Biochemist: A tryptophan sits in a loop of our target, Phloem protein 2-A1 from Pentapetalae, with histidines and a glutamate just along the chain. Facing it is an 80-residue minibinder.

The target is: MQKKWVDEKSGHSGFMLYPRSLYITWGHTEHWDWKCFKETSDENIEVARLSHVCWLDVRGKLQISDLSPGTVYEITYVVKLEKRASGWELPIKLRLSLPDGTVKVRQVSLFEKPRGRDIELQVGTFEAQENEEREVCFDLYEHGGHWKSGLIIKGAVVKPKI

The starting binder is: MSKKERKGRKALKKALKKFRAYVRENFSDLTDPDEQPPLDDEFDELSDEVFRAARKAGLKRRKYDHMVYKIIHKYYLKNQ

Predicted complex (target, then binder):
């Protein structure tokens, strides 16, 4: 499930990818709890709450042909930490992958992020190329052997940067 | 140990063998840490079989999740 809107400042489309349109490792199992939140419209939106896992791997993708050629886009995961969240002492990784082979990986610490509020985790930016039929990929992951819990994935936002 | 748990342990051994073979075959050649491992339908089916068998064998989630992680870690980016 995803949502498309028109960004008033730029006139180009933005996209919200809700968690059911993401590829979440073992998202169909007891490792994740799916909860409904009410959004500002009449929509009920499912979010993915991490119960416990070692292998955290969340992947998003979007067809670049759905974007405005020549426009720079920014990609952001929207997440939340529950009060009892644990296992976030080490940074998580955010990966941006483009069809030309460009891969950008950055680390971000959740350890000191506020609990109970939405957190925006910027994955990166890219320029949508004309006539590109392939996808941009944006991933949030941490593959260490320690237990992680209490992270809520609310979605990923792909929007014009200006 | 119950009959159910004993059958579960037998099923778990079989499920782990299949999962390990899949991971060995499909993850071992990934040498670039930025390359996406193949988390496809077969991966999900094989891991689900492990989880079901582990629960039948009486294992707790922490234990069987770590078992699956160790198999992945053994072969994914093998030189790490």

How do they meet?

Structural biologist: That tryptophan is target W26. Binder helices 2 and 3 cover it and the target's W55 and W147, while a binder loop crosses the strands around target R59. Every structure and binding effect here is a model's prediction, not a measurement.

Biochemist: Take the start as our working design. What happens with F43→V, F51→L and R61→K?

Structural biologist: Both phenylalanines, in helix 2, lie against target W26, and F51 also meets target H31. R61, in helix 3, hydrogen-bonds to target S51 and the E30 backbone. Predicted binding is greatly reduced. The mutant cannot be placed reliably; perhaps the smaller side chains leave W26 poorly covered.

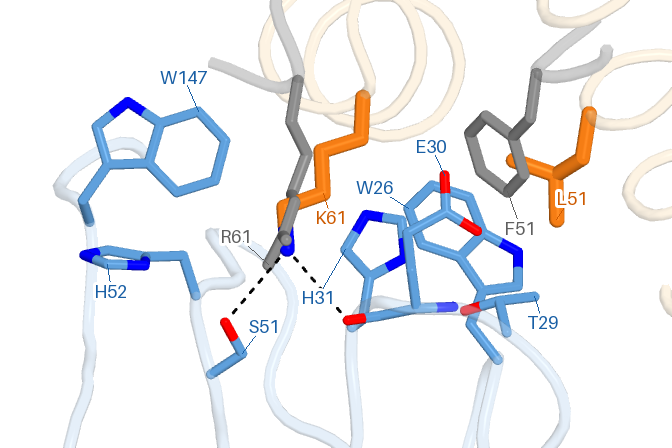
R61→K and F51→L near target W26, E30 and H31, with old side chains gray, new ones orange and target residues blue. These views use one predicted model apiece and draw its polar contacts as dashes; some don't hold up in repeat predictions, and the text doesn't count them.

Biochemist: And F43→Y, R61→K and D65→N?

Structural biologist: F43 and R61 start as before, while D65, in helix 3, hydrogen-bonds to target H31 and touches target W147. This mutant ranks far worse. Its position is uncertain, so contacts cannot say which of these conservative edits matters.

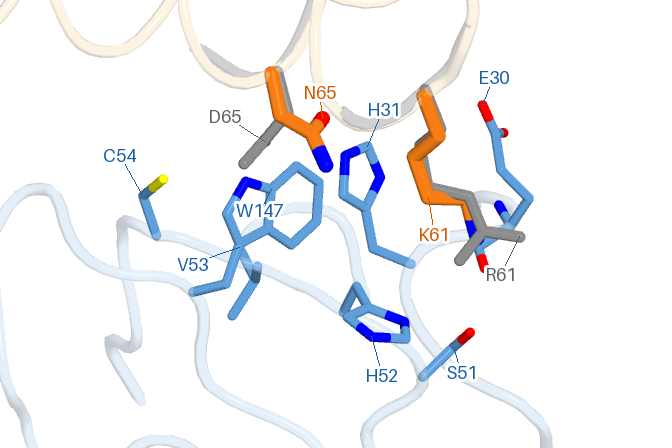
D65→N and R61→K, overlaid on the earlier design's pose, near target E30, H31 and W147.

Biochemist: What about F43→L with D65→L?

Structural biologist: These replace the ring on target W26 and the aspartate on target H31. Predicted affinity decreases. No dependable arrangement emerges, but leucine offers neither an aromatic face nor a side-chain hydrogen bond, and either loss could count.

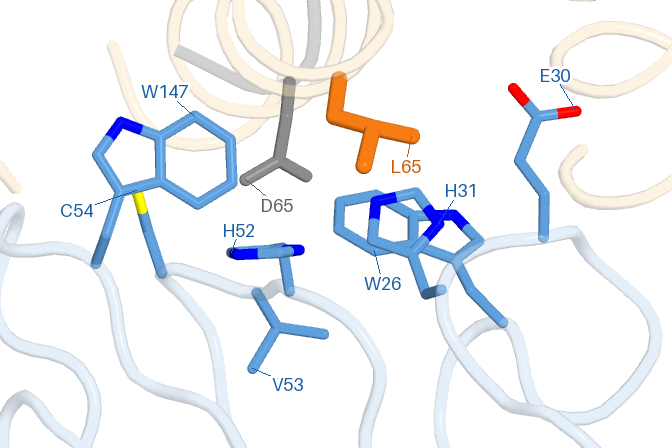
D65→L beside target H31 and W147.

Biochemist: How do L39→F and F51→I fare?

Structural biologist: L39, in the binder loop, rests on target D57 and R59, and F51 on target W26 and H31. The pair ranks far worse, with no trustworthy placement. Crowding at the loop or a lost ring in helix 2 might be responsible.

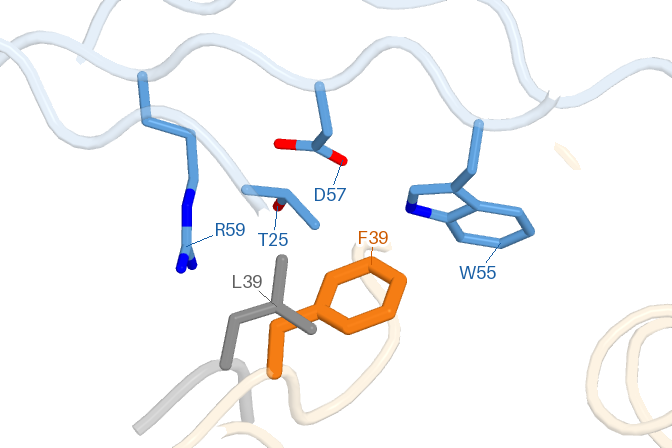
L39→F near target W55, D57 and R59.

Biochemist: Suppose we combine E35→F, F51→L and R61→P.

Structural biologist: Loop residue E35 only grazes target R95; F51 and R61 contact the target loop carrying W26 and E30. Predicted binding is reduced. Again the geometry is unresolved, though proline may disturb helix 3, and the ring at 51 is gone.

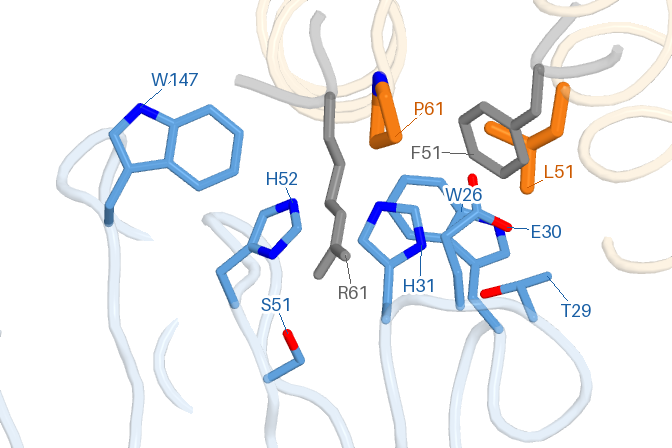
R61→P and F51→L near target W26, E30 and H31.

Biochemist: What do R61→A and D65→S do?

Structural biologist: The arginine bonds to target E30 and S51, the aspartate to target H31. Predicted binding is greatly improved, and this becomes the working design. A61 still touches E30, and S65 keeps the H31 hydrogen bond. Binder Y64, H66 and Y69 gain contact with target H31, W147 and W55 respectively, while binder D44 leaves target H28. Smaller side chains may let helix 3 settle closer, but neither edit is tested alone.

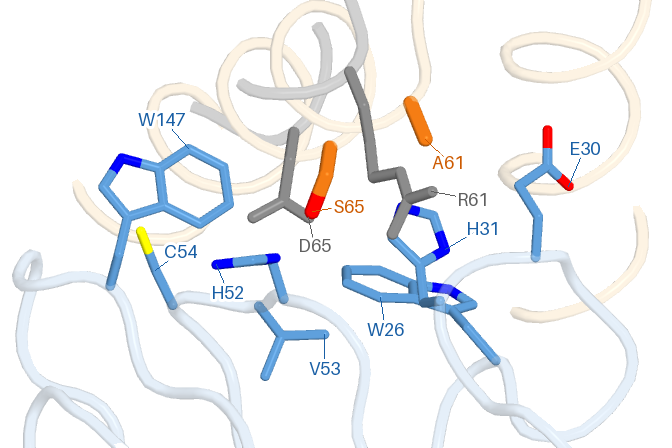
D65→S and R61→A beside target E30, H31 and W147.

Biochemist: From there, what of D34→N and R55→N?

Structural biologist: Loop residue D34 touches target V105 and bonds through its backbone to target R95. R55, in helix 2, forms a salt bridge with target E30. The mutant ranks worse. N34 preserves its contacts, whereas N55 hardly reaches E30, so the lost charge pair is the likelier cause.

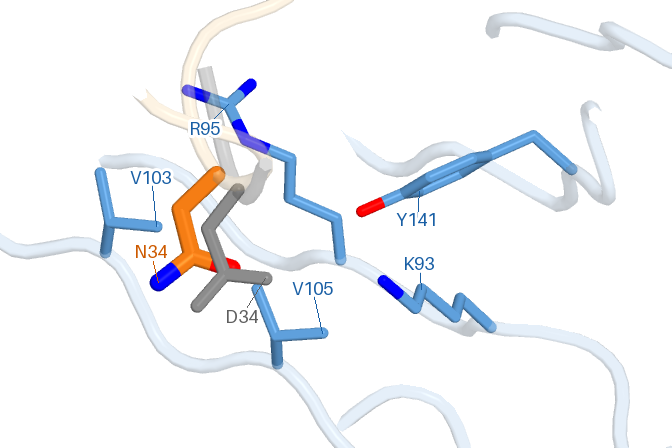
D34→N near target R95 and V105.

Biochemist: And Q36→M with I72→L?

Structural biologist: Q36, in the loop, lies against target R59, R95 and Y141 and hydrogen-bonds to target D139. I72, in helix 3, touches target W26 and W55. Predicted affinity increases, so both edits are kept. M36 gives up the hydrogen bond but adds target H143, L72 retains both tryptophans, and binder L77 reaches W55. Flexible, nonpolar methionine plausibly suits this patch of rings and arginine stems, though leucine may contribute.

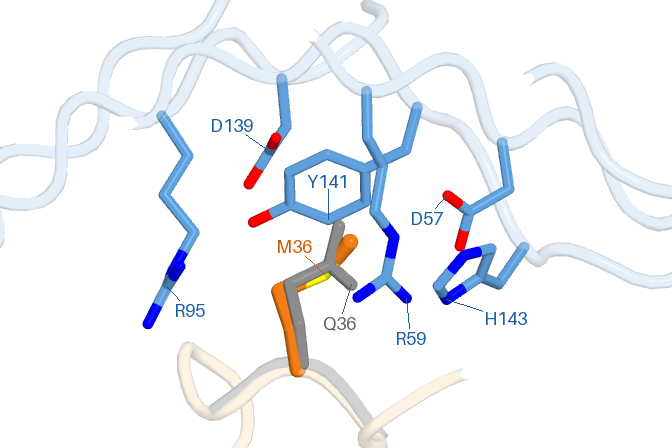
Q36→M among target R59, R95, Y141 and H143.

Biochemist: What follows from Y22→F and H66→Y?

Structural biologist: Y22, in helix 1, has no lasting target contact; H66, in helix 3, leans on target W147. This mutant ranks better and becomes the working design. Y66 spans target C54 as well as W147, while F22 stays off the interface. The larger ring probably helps, although an internal effect of F22 remains possible.

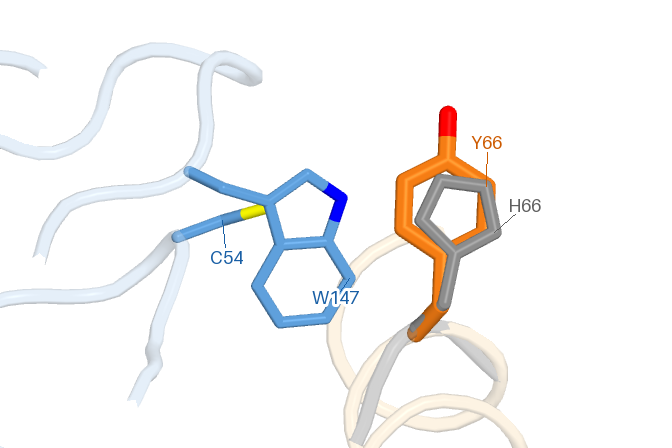
H66→Y beside target C54 and W147.

Biochemist: How about E5→Q, A61→R and V68→P?

Structural biologist: E5, in helix 1, makes no consistent contact. A61 touches target E30, and V68, in helix 3, touches target W26. Predicted binding is reduced. Yet R61 recovers its hydrogen bonds and P68 still meets W26, so the contacts do not explain it. I suspect the proline, which cannot donate the backbone hydrogen bond a helix needs.

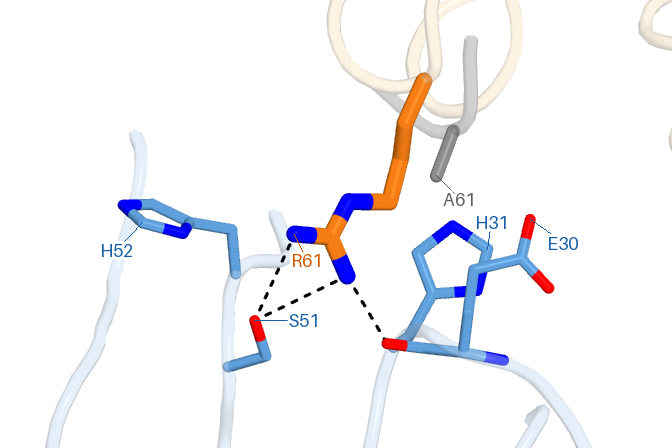
A61→R near target E30, H31 and S51.

Biochemist: And L39→K together with A61→D?

Structural biologist: L39 now rests on target Y23, D57 and R59, with a backbone hydrogen bond to Y23; A61 adjoins target E30. Predicted affinity decreases sharply. K39 loses that bond and the D57 contact, and D61 puts a negative charge beside E30. Repulsion there seems likely, and lysine next to R59 may add more.

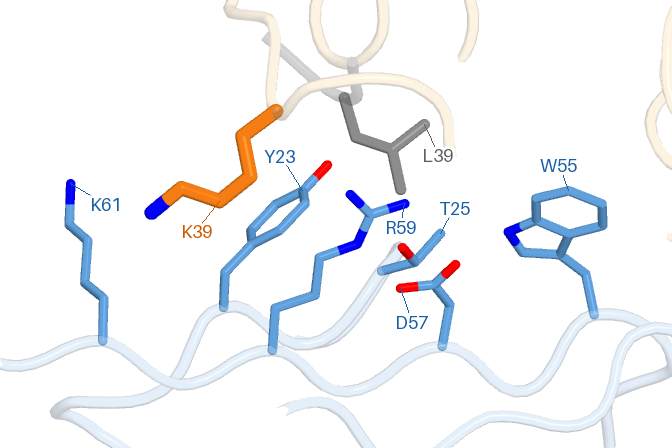
L39→K near target Y23, D57 and R59.

Biochemist: What happens with F43→Q and L72→K?

Structural biologist: Both old residues touch target W26, and L72 also meets target W55. The mutant ranks far worse. Q43 drops out of the interface, K72 keeps only W55, and binder S47 loses its hydrogen bond to W26. Polar replacements appear to dismantle the nonpolar enclosure around that tryptophan.

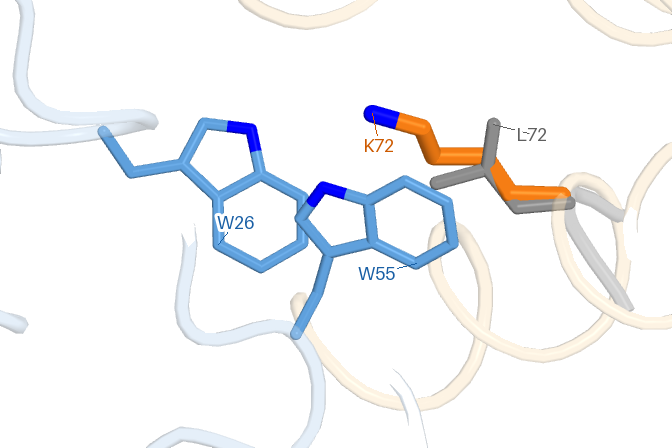
L72→K beside target W26 and W55.

Biochemist: Consider F27→W, A61→R and L72→I.

Structural biologist: F27, in helix 1, has no persistent target contact; A61 touches target E30, and L72 target W26 and W55. Predicted binding is improved, and all three edits carry forward. Binder W27 reaches W55, although binder P37 leaves it. R61 bonds again to target S51 and the E30 backbone, and I72 holds both tryptophans. The new aromatic contact may help, but the credit cannot be divided. Evidently arginine at 61 is compatible with a better ranking.

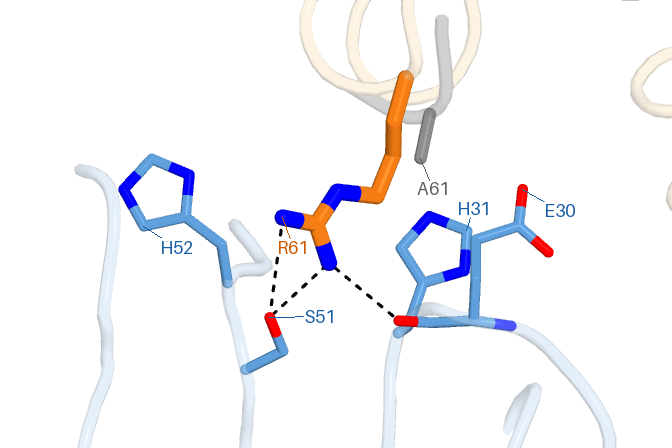
A61→R alongside target E30, H31, S51 and H52.

Biochemist: What about D48→S and Y69→Q?

Structural biologist: D48, in helix 2, hydrogen-bonds to target H28. Y69, in helix 3, lies across target C54, W55 and H143 to G145, bonding to the H143 and G145 backbone. Predicted affinity decreases. S48 scarcely reaches H28. Q69 finds target W26 and the W55 backbone but abandons the glycine loop, so its new contacts probably fail to repay the losses.

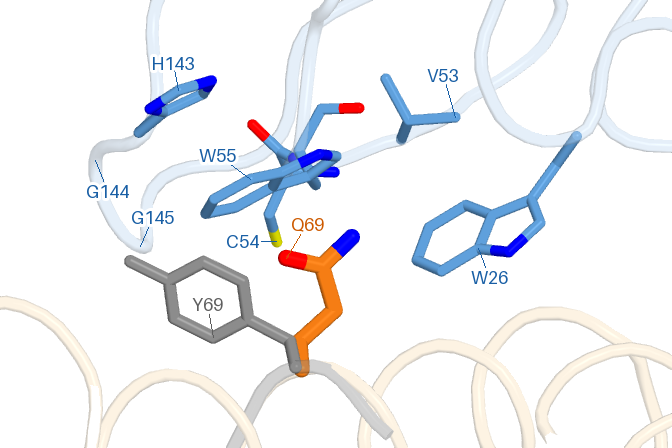
Y69→Q near target C54, W55, H143, G144 and G145.

Biochemist: And F43→I with R61→Y?

Structural biologist: F43 sits against target W26, and R61 bonds to target E30 and S51. Predicted binding is greatly reduced. I43 makes no stable target contact, while Y61 trades the arginine's hydrogen bonds for bonding to the target H52 backbone. Uncovering W26 fits the other mutants at 43, though tyrosine may share the blame.

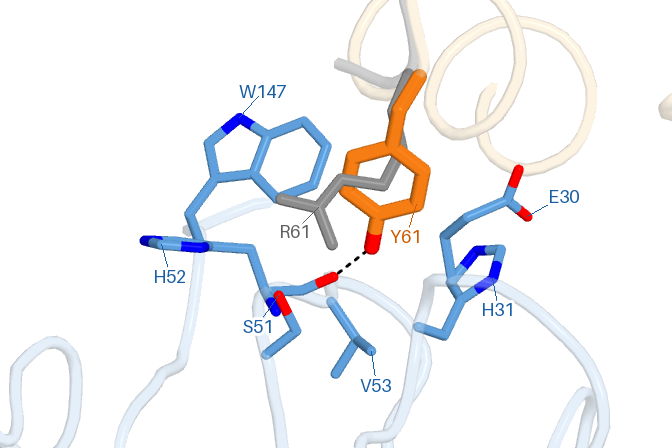
R61→Y near target E30, H31, S51 and H52.

Biochemist: Which design ranks best overall?

Structural biologist: The working design carrying Y22→F, F27→W, Q36→M, D65→S and H66→Y, with R61 and I72 restored. It ranks far better than the start, and its interface is predicted with confidence.

Its sequence is: MSKKERKGRKALKKALKKFRAFVRENWSDLTDPDEMPPLDDEFDELSDEVFRAARKAGLKRRKYSYMVYKIIHKYYLKNQ

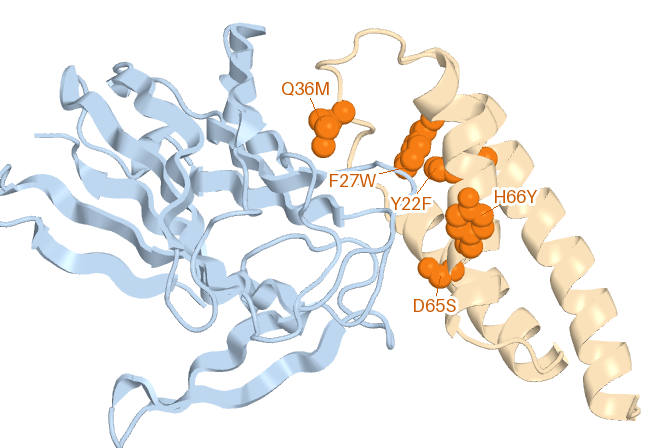
The whole final complex, target pale blue and binder pale orange, with side chains that differ from the start as orange spheres.

Biochemist: So what does this target want from a binder?

Structural biologist: The predictions favor aromatic and nonpolar cover for its tryptophans: binder F43, F51, V68 and I72 around target W26; binder W27, Y69, I72 and L77 around target W55; and binder Y66 on target W147. In the binder loop, they favor methionine at 36 and leucine at 39, against target R59.

Polar partners complete the interface: binder S47 for target W26, D48 for target H28, R55 for target E30, and a small serine at 65 for target H31. Both alanine and arginine at 61 appear in improved mutants.

Edits always come in groups here, so the cautions are inferences. Every mutant that replaces F43 or F51 ranks worse, even with tyrosine at 43. The predictions also argue against proline in helix 3, lysine at 39 or 72, an acid beside target E30, and shortening the side chains at 48, 55 or 69.